# Designing an antibody Fv against a Croceicoccus cupin

The target, a cupin from Croceicoccus: MVVVSESDVMVREPPPHGAIGMSTAYRISDAAPQPRTMEFRRRVLDVGAAIGEHPISHDEVYYVTAGEGVVISDGVEAALKPGMAAYLYEGAVVGMRQTGDAPLSIIIAYPVAAK

The starting Fv, with VH and VL each numbered sequentially: VH: QVHLVQSGAEVKKPGASVKVSCKASGYTSTDYTMHWVRQAPGQRLEWMGWIYPEYGVARYSQKFQDRVTITRDTSASTAYMELSSLRSEDTAVYYCALRLFGFFSPKQIIWGQGTMVTVSS VL: DIVMTQSPDSLAVSLGERATINCKSSQNLLTSFYGKNYLAWYQQKPGQPPKLLFYWASTRASGVPDRFSGSGSGTDFTLTISSLQAEDVAVYYCHQYKGRRWTFGGGTKVEIK

The predicted pose of the binder on its target:
């Protein structure tokens, strides 16, 4: 069992994938030793920030814990607010944009191939 | 800048397979998809499928799903399209096209020069 | 699938006159994610690959003359040649790239009258 405080894994960085703006990443599952079969992360997108559109190689979940945003999947958009999640399918082209006046906090979870 | 160079023209008999290559050069971002599109003489452009080369994930048009395979070799920056069980109606120019993603990408779509595939008995 | 309908199928225009090509999609191509439309325009001459004219409906590709313009949003799009030149004789296609499947318009053949 590995127990992680997210404050111990905090990194200030741009969002991924040709993104705009800045974010705070909590790469919680990085504390688990390799090999591991899933990733679990929290990312807070600053006001005006976005994760750029990119193809995904696995199913992936974005779950909103605070703020608001728009998820895009294969050109289809949905607004997300706290308590909502988007389930994204392998091979989709996806992105996530912060909206509204507050930073967007999302939990990101996906499987990985064991190595 | 990014360039797509395709393999040369091919002449095939009905029932054979053809494998067309598409080499990308000049840009190696991981946030792109490679599409395959064909055009039969006098016909409109017809989408066949795509691959995400970074991970080898491919999806196909329903029309071609049983006969087309799209693969890649990441060390060579090359995608491949193989069409099996060829028929005379598969005579067409086959194009690869690259879709770029990201907020700062100045070009969204880049095309290869095309590969003529002729299927004749 | 998103159906792309071009009009007219062919167009004869005198040199120096305006040519107008319309494209309609069966679904909204505007995304708030980029503030852009998933639409491209191509010029194709016999024996050549399609040449990109516009992407995001109105963003000019490199090397495209100023007499070409792309406009429209949502479901209705227009390619305009303000003053037709002899080298503009070609077939023109619209292309939607929303989602996974690409679809193309049927083409518009532009000829000199």
């Amino acid at each position: 069992m590995v127990v992680v405080s997210e404050s111990d894994v905090m990194v200030r960085e741009p969002p991924p994938h040709g993104a705009i703006g800045m974010s705070t990443a909590y790469r919680i599952s990085d504390a688990a030793p390799q090999p591991r079969t899933m990733e679990f992360r929290r990312r807070v997108l600053d006001v005006g920030a976005a994760i750029g559109e990119h193809p995904i190689s696995h199913d992936e979940v974005y779950y909103v814990t605070a703020g608001e945003g728009v998820v895009i999947s294969d050109g289809v958009e949905a607004a997300l607010k706290p308590g909502m999640a988007a389930y994204l399918y392998e091979g989709a082209v996806v992105g996530m944009r912060q909206t509204g006046d507050a930073p967007l906090s999302i939990i990101i979870a996906y499987p990985v191939a064991a190595k | 800048q990014v360039h797509l160079v395709q393999s040369g023209a091919e002449v095939k008999k009905p029932g054979a397979s053809v494998k067309v290559s598409c080499k990308a050069s000049g840009y190696t971002s991981t946030d792109y998809t490679m599409h395959w599109v064909r055009q039969a003489p006098g016909q409109r452009l017809e989408w066949m499928g795509w691959i995400y080369p970074e991970y080898g994930v491919a999806r196909y048009s329903q029309k071609f799903q049983d006969r087309v395979t799209i693969t890649r070799d990441t060390s060579a920056s090359t995608a491949y399209m193989e069409l099996s069980s060829l028929r005379s109606e598969d005579t067409a120019v086959y194009y690869c096209a690259l879709r770029l993603f990201g907020f700062f990408s100045p070009k969204q779509i880049i095309w290869g020069q095309g590969t003529m595939v002729t299927v004749s008995s | 699938d998103i159906v792309m309908t071009q009009s007219p199928d062919s167009l004869a225009v005198s040199l120096g006159e305006r040519a107008t090509i319309n494209c309609k999609s069966s679904q909204n191509l505007l995304t708030s994610f980029y503030g852009k439309n998933y639409l491209a325009w191509y010029q194709q001459k016999p024996g050549q690959p399609p040449k990109l004219l516009f992407y995001w409906a109105s963003t000019r590709a490199s090397g495209v003359p100023d007499r070409f313009s792309g406009s429209g949003s949502g479901t209705d799009f227009t390619l305009t040649i303000s003053s037709l030149q002899a080298e503009d004789v070609a077939v023109y296609y619209c292309h939607q790239y929303k989602g996974r499947r690409w679809t193309f318009g049927g083409g518009t053949k532009v000829e000199i009258k």

Every structure and outcome here is predicted, and none comes from measurement.

## Trial 1: VL Ser32Leu and Gly35Gln

In CDR-L1, Ser32 hydrogen-bonds to target Glu77 through both backbone and side chain, while Gly35 has no steady contact. Do these swaps favour binding or disfavour it?

Prediction: Neither, it seems, so the starting Fv remains the working design.

Leu32 keeps the backbone bond and rests against Glu77, and Gln35 only grazes target Arg97. The Ser32 hydroxyl appears replaceable.

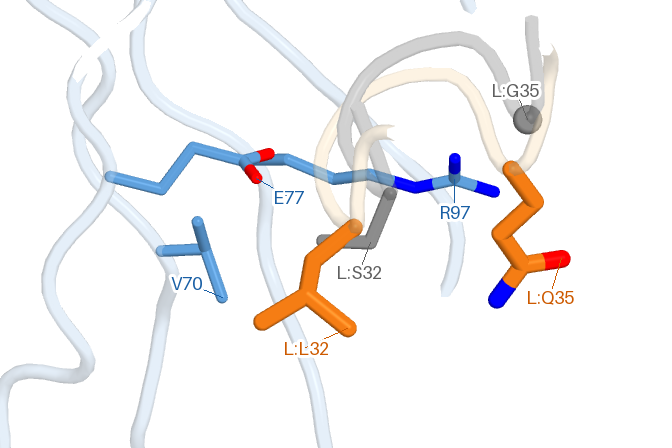
VL Ser32Leu and Gly35Gln with target Val70, Glu77 and Arg97; old side chains are gray, new ones orange and target residues blue. Only one of the repeated predictions is pictured each time, with dashes for its possible hydrogen bonds; the text goes by what most predictions agree on, which may be fewer bonds.

## Trial 2: VH Phe101Ser and Gly102Tyr

In CDR-H3, Phe101 lies against target Glu53, Pro55 and Val93, and Gly102 brushes His17, Gly18 and Glu53. What do the swaps do to affinity?

Prediction: They lower it sharply, and both are dropped.

No reliable binding arrangement emerges. Serine may leave a nonpolar patch uncovered, or tyrosine may crowd a space suited to glycine.

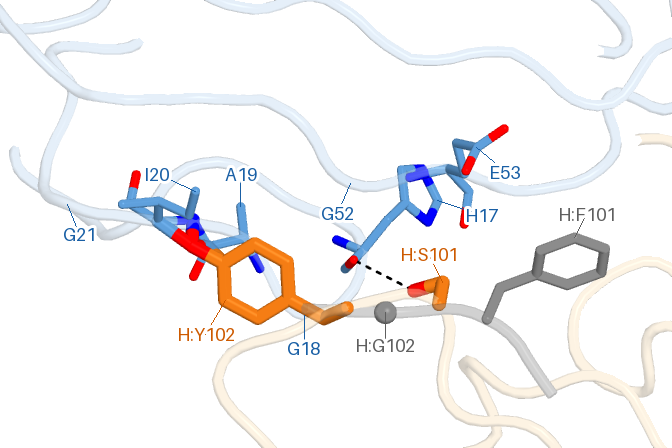
VH Phe101Ser and Gly102Tyr with target His17 to Gly21, Gly52 and Glu53.

## Trial 3: VH Tyr52Asp and VL Thr31Ser

VH Tyr52, in CDR-H2, sits against target Pro55. VL Thr31, in CDR-L1, hydrogen-bonds to target Glu77. Is this a gain-of-affinity pair?

Prediction: Yes, affinity improves. Both swaps enter the working design.

Asp52 and Ser31 preserve those contacts. VH Val57 now reaches target Gly91, while VH Phe101 leaves Pro55 and VL Tyr38 loses its bond to target Glu53. Smaller side chains may let the loops settle better, but the contacts do not clearly explain the gain.

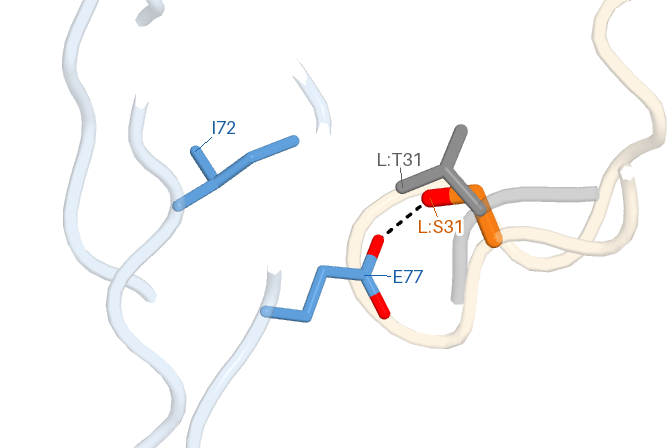
VL Thr31Ser with target Ile72 and Glu77.

## Trial 4: VH Asp31Tyr and Phe103Ser

Asp31, in CDR-H1, hydrogen-bonds to target His17 and touches His54. Phe103, in CDR-H3, bonds backbone to backbone with target Gly18 and nestles among Ala19, Ile20, Ala50 and Gly52. If built, would this variant beat the working design?

Prediction: Probably not; it would fall short, and it is discarded.

Tyr31 lies on target Pro55 and Val93 without the His17 bond, and Ser103 merely skims Gly18. Contacts from VH Asp52, VH Val57 and VL Lys98 also vanish. Vacating the nonpolar niche is a plausible cause, though either swap could contribute.

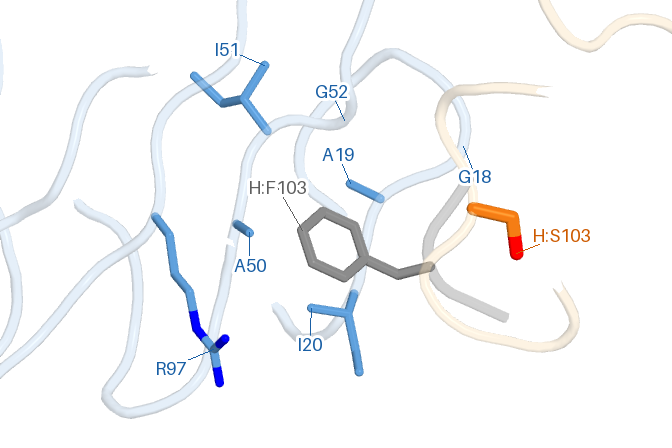
VH Phe103Ser with target Gly18 to Ile20, Ala50 to Gly52 and Arg97.

## Trial 5: VH Val57Ile, Phe101Leu and Phe104Ser

Val57, in CDR-H2, touches target Gly91. In CDR-H3, Phe101 covers target Glu53 and Val93, and Phe104 meets Ile20. Do these swaps help or harm binding?

Prediction: They help, and all three are carried forward.

Ile57 and Leu101 hold the same contacts, while Ser104 gives up Ile20 and grazes Gly18. VH Trp50 gains target Val93 and VL Phe33 gains Val70, though VL Lys98 slips off Gly75. A less bulky CDR-H3 may seat the Fv better, but no swap can be credited alone.

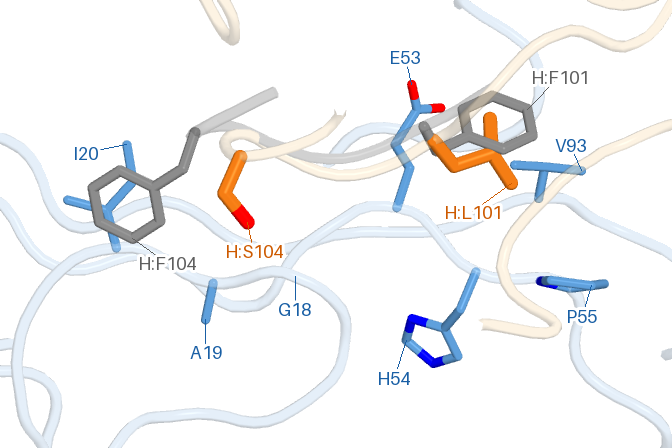
VH Phe101Leu and Phe104Ser with target Gly18 to Ile20, Glu53 to Pro55 and Val93.

## Trial 6: VH Arg59Lys and VL Tyr34Asp

VH Arg59, in CDR-H2, now only brushes target Glu90 and Gly91. VL Tyr34, in CDR-L1, leans on target Glu53 and hydrogen-bonds to it. True or false: these swaps change binding very little.

Prediction: False; binding deteriorates greatly. Neither is kept.

Asp34 puts a negative charge beside Glu53, and VL Phe33 loses its hold on target Val70 and Glu77. Repulsion probably outweighs the additions, which include Lys59 against Gly91 and a salt bridge from VL Lys98 to Glu77.

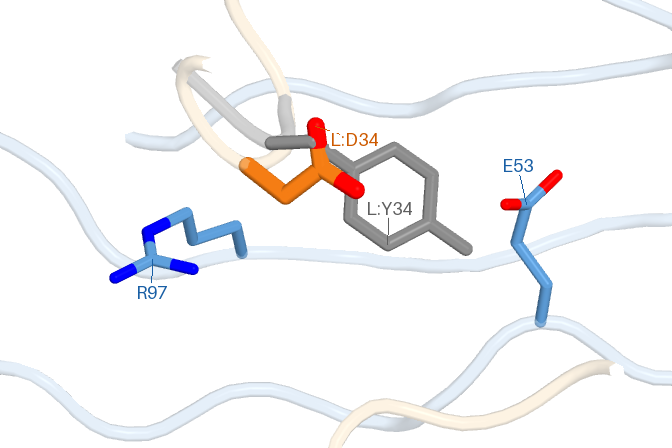
VL Tyr34Asp with target Glu53 and Arg97.

## Trial 7: VH Arg99Asn and Ser104Thr

In CDR-H3, Arg99 forms a salt bridge with target Glu53, and Ser104 lightly touches Gly18. Do the swaps favour binding or disfavour it?

Prediction: They disfavour it, so the working design stands.

Thr104 sits more firmly on Gly18, but Asn99 has no steady contact. The missing bridge is one suspect; a poor fit of asparagine or branched threonine within the loop is another.

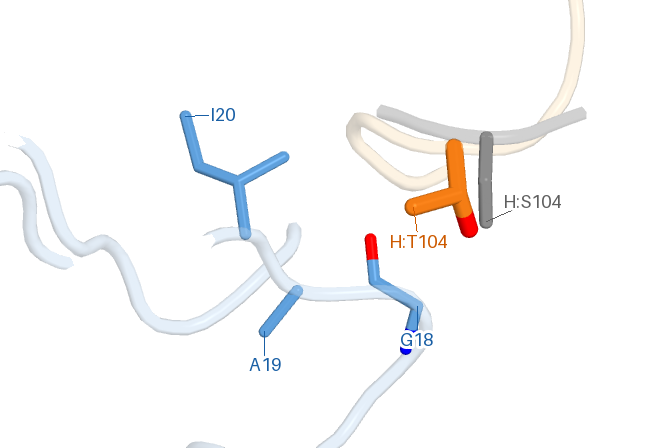
VH Ser104Thr with target Gly18, Ala19 and Ile20.

## Trial 8: VH Met34Ile and VL Tyr38Arg

VH Met34, in CDR-H1, has no steady target contact. VL Tyr38, in CDR-L1, just reaches target Ile72 and Glu77. What happens to affinity?

Prediction: It rises, and both swaps join the working design.

Arg38 forms a salt bridge with Glu77 and hydrogen-bonds to the backbone of target Gly75. A long, positive side chain suits this acidic spot and may explain the gain. Ile34 stays off the target but could act indirectly.

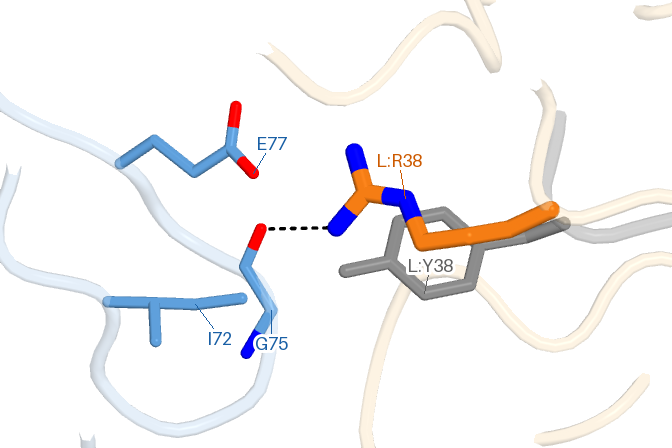
VL Tyr38Arg with target Ile72, Gly75 and Glu77.

## Trial 9: VH Leu101Ile, VH Phe103Tyr and VL Phe33Ser

VH Leu101 covers target Glu53 and Val93, and VH Phe103 fills the niche by Ala19 and Ala50. VL Phe33, in CDR-L1, lies across target Ile72, Gly95, Met96 and Arg97, with backbone bonds to Glu77 and Arg97. Do these swaps bring a gain in affinity?

Prediction: No, they reduce it severely and are dropped.

The complex cannot be modelled with confidence. Losing the broad Phe33 ring seems the likeliest cause, although altered branching at 101 or an added hydroxyl at 103 could also hurt.

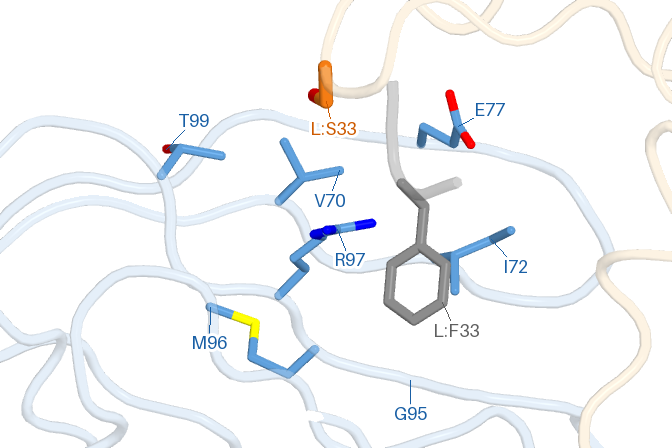
VL Phe33Ser, laid onto the earlier design's pose, with target Val70, Ile72, Glu77, Gly95 to Arg97 and Thr99.

## Trial 10: VH Asp52Tyr and VL Leu30Ile

VH Asp52 rests on target Pro55, and VL Leu30, in CDR-L1, grazes target Glu77. Would this variant outdo the working design?

Prediction: Probably not; it would fall far short. Both swaps are set aside.

The new residues touch the same partners, but their neighbours shift. VH Tyr55 loses target Ile56, VH Leu101 loses Val93, and VL Arg38 trades its Gly75 bond for a bridge to Glu53. Together with trial 3, this suggests that tyrosine is too bulky at 52, though neither trial isolates it.

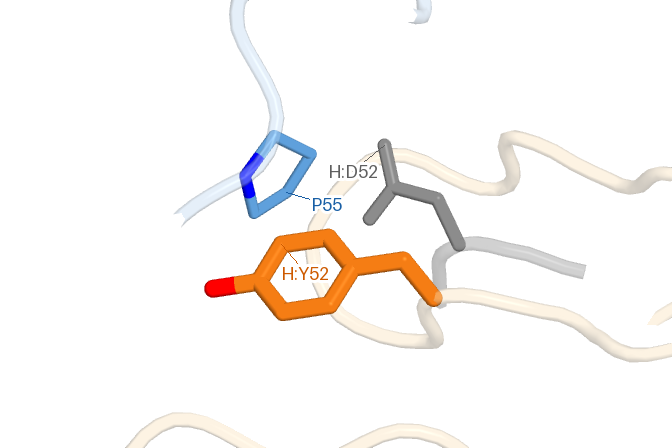
VH Asp52Tyr with target Pro55.

## Trial 11: VL Ser31Pro and Gly99Thr

Ser31 hydrogen-bonds to target Glu77, while Gly99, in CDR-L3, skims Asp74 and Gly75. Plainly, do the swaps help or harm?

Prediction: They harm binding badly, and neither is retained.

The Fv finds no dependable placement. Proline cannot donate a hydrogen bond and restricts the backbone, while threonine lacks glycine's freedom to turn. Either could distort its loop.

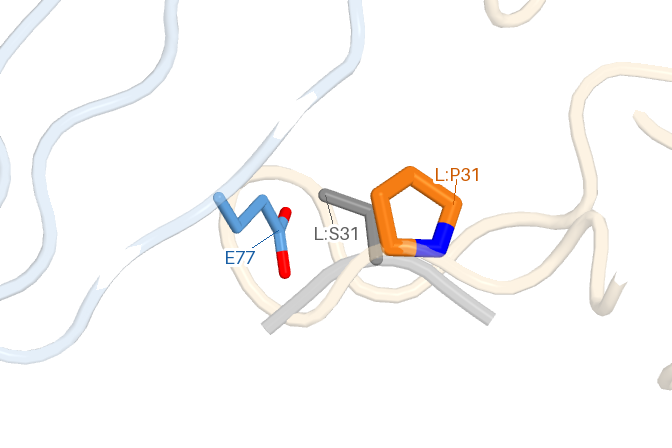
VL Ser31Pro with target Glu77.

## Trial 12: VL Lys98Thr and Arg100Glu

In CDR-L3, Lys98 brushes target Gly75, and Arg100 lies against Asp74 in a salt bridge. True or false: binding changes very little.

Prediction: True. The working design stays as it is.

Thr98 still brushes Gly75. Glu100 loses the bridge, touches target Val93 and comes near the like charge of Glu53, while VH Phe103 loses Ala19. The contacts do not explain this tolerance, but the Asp74 bridge seems dispensable.

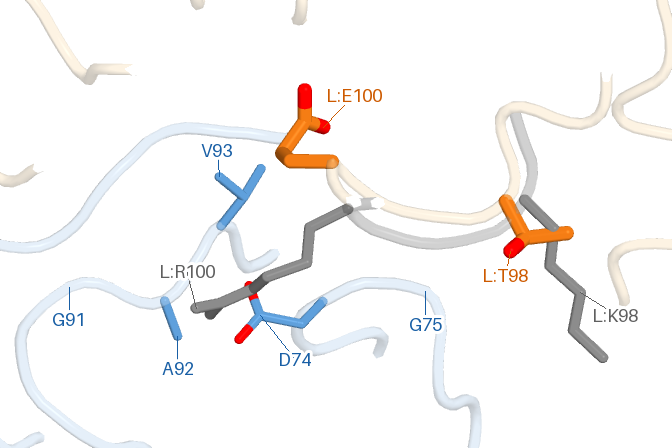
VL Arg100Glu and Lys98Thr with target Asp74, Gly75 and Gly91 to Val93.

## Trial 13: VH Glu54Lys and VL Arg38Tyr

VH Glu54, in CDR-H2, has no steady contact. VL Arg38 engages target Gly75 and Glu77. Is binding favoured or disfavoured?

Prediction: Neither, apparently, and the swaps are not adopted.

Tyr38 returns to grazing target Ile72 and Glu77, while Lys54 reaches Pro55. Lys54 may offset the lost bonds, or Arg38 may matter less than trial 8 suggests.

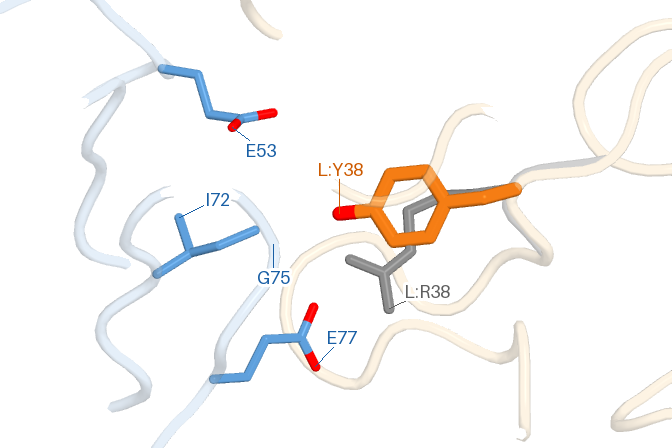
VL Arg38Tyr with target Glu53, Ile72, Gly75 and Glu77.

## Trial 14: VH Tyr55Lys, VH Arg99His and VL Gly35Gln

VH Tyr55, in CDR-H2, spans target Pro55, Ile56 and Ser57. VH Arg99 pairs with target Glu53, and VL Gly35 has no steady partner. What do the swaps do to affinity?

Prediction: Nothing meaningful; affinity holds steady, and the working design is unchanged.

Lys55 retains only Ser57, while His99 and Gln35 make no lasting contact. VH Leu101 gains Pro55, and VL Arg100 exchanges its Asp74 bridge for contact with Val93, which may compensate. The Arg99 bridge looks optional, weakening that explanation for trial 7.

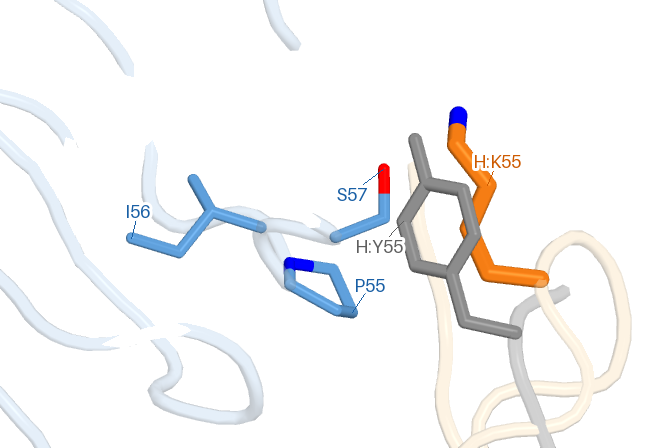
VH Tyr55Lys with target Pro55, Ile56 and Ser57.

## Trial 15: VH Asp31Asn and VL Tyr34His

VH Asp31 bonds to target His17 and touches His54. VL Tyr34 both bonds to and leans on target Glu53. Are these gain-of-affinity swaps?

Prediction: No, affinity falls steeply, and both are dropped.

Asn31 makes only glancing contacts, and His34 keeps the Glu53 bond without the close packing. VL Arg38 and Arg100 lose their bonds to the target, although VH Arg59 picks up Asp74 and VL Phe33 meets Glu53. Asp31's charge or Tyr34's larger ring may help hold the interface in register.

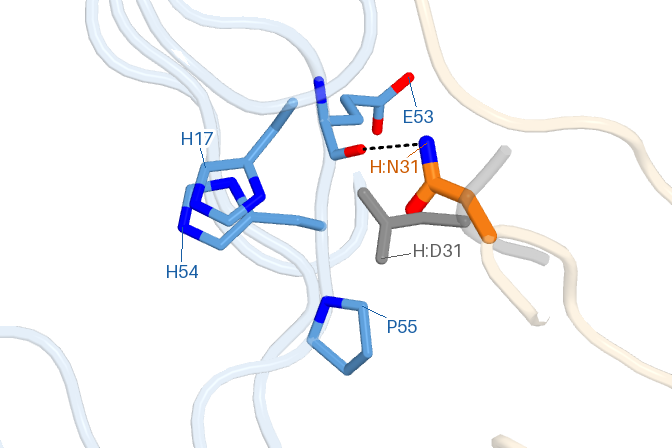
VH Asp31Asn with target His17, Glu53, His54 and Pro55.

## What the target wants from a binder

The best design comes from trial 8 and carries VH Met34Ile, Tyr52Asp, Val57Ile, Phe101Leu and Phe104Ser, with VL Thr31Ser and Tyr38Arg. Its interface is confidently modelled, and it is predicted to bind far better than the start.

Final sequence: VH: QVHLVQSGAEVKKPGASVKVSCKASGYTSTDYTIHWVRQAPGQRLEWMGWIDPEYGIARYSQKFQDRVTITRDTSASTAYMELSSLRSEDTAVYYCALRLLGFSSPKQIIWGQGTMVTVSS VL: DIVMTQSPDSLAVSLGERATINCKSSQNLLSSFYGKNRLAWYQQKPGQPPKLLFYWASTRASGVPDRFSGSGSGTDFTLTISSLQAEDVAVYYCHQYKGRRWTFGGGTKVEIK

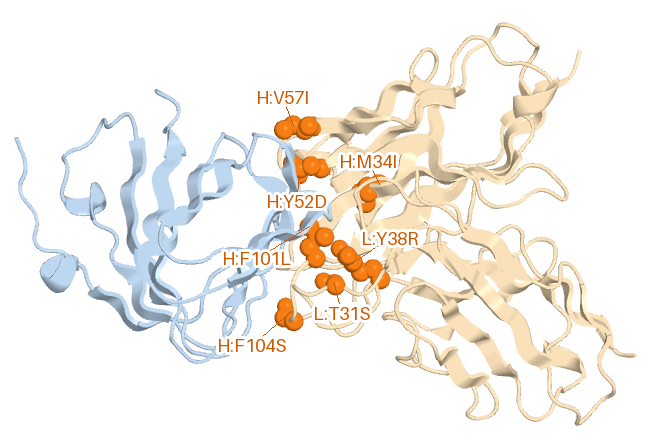
The final complex, with the target pale blue, the binder pale orange and side chains that differ from the start as orange spheres.

Since swaps always come in groups, each preference is an inference. The predictions favour nonpolar anchors: VH Phe103 among target Ala19, Ile20 and Ala50, VL Phe33 over Ile72 and Gly95 to Arg97, and VH Leu101 on Glu53 and Val93. Around these, they favour VH Asp31 at target His17, VL Tyr34 at Glu53, and a small hydrogen-bond donor at VL 31 facing Glu77. Compact residues at VH 52 and 104 and isoleucine at VH 57 accompany predicted gains.

Individual salt bridges appear more negotiable. VL Arg38 suits target Glu77, but it, VH Arg99 and VL Arg100 are each replaced in a variant with no clear predicted cost.

The predictions argue against serine at the anchors, an acid at VL 34, proline at VL 31, and larger residues in place of VH Gly102 or VL Gly99.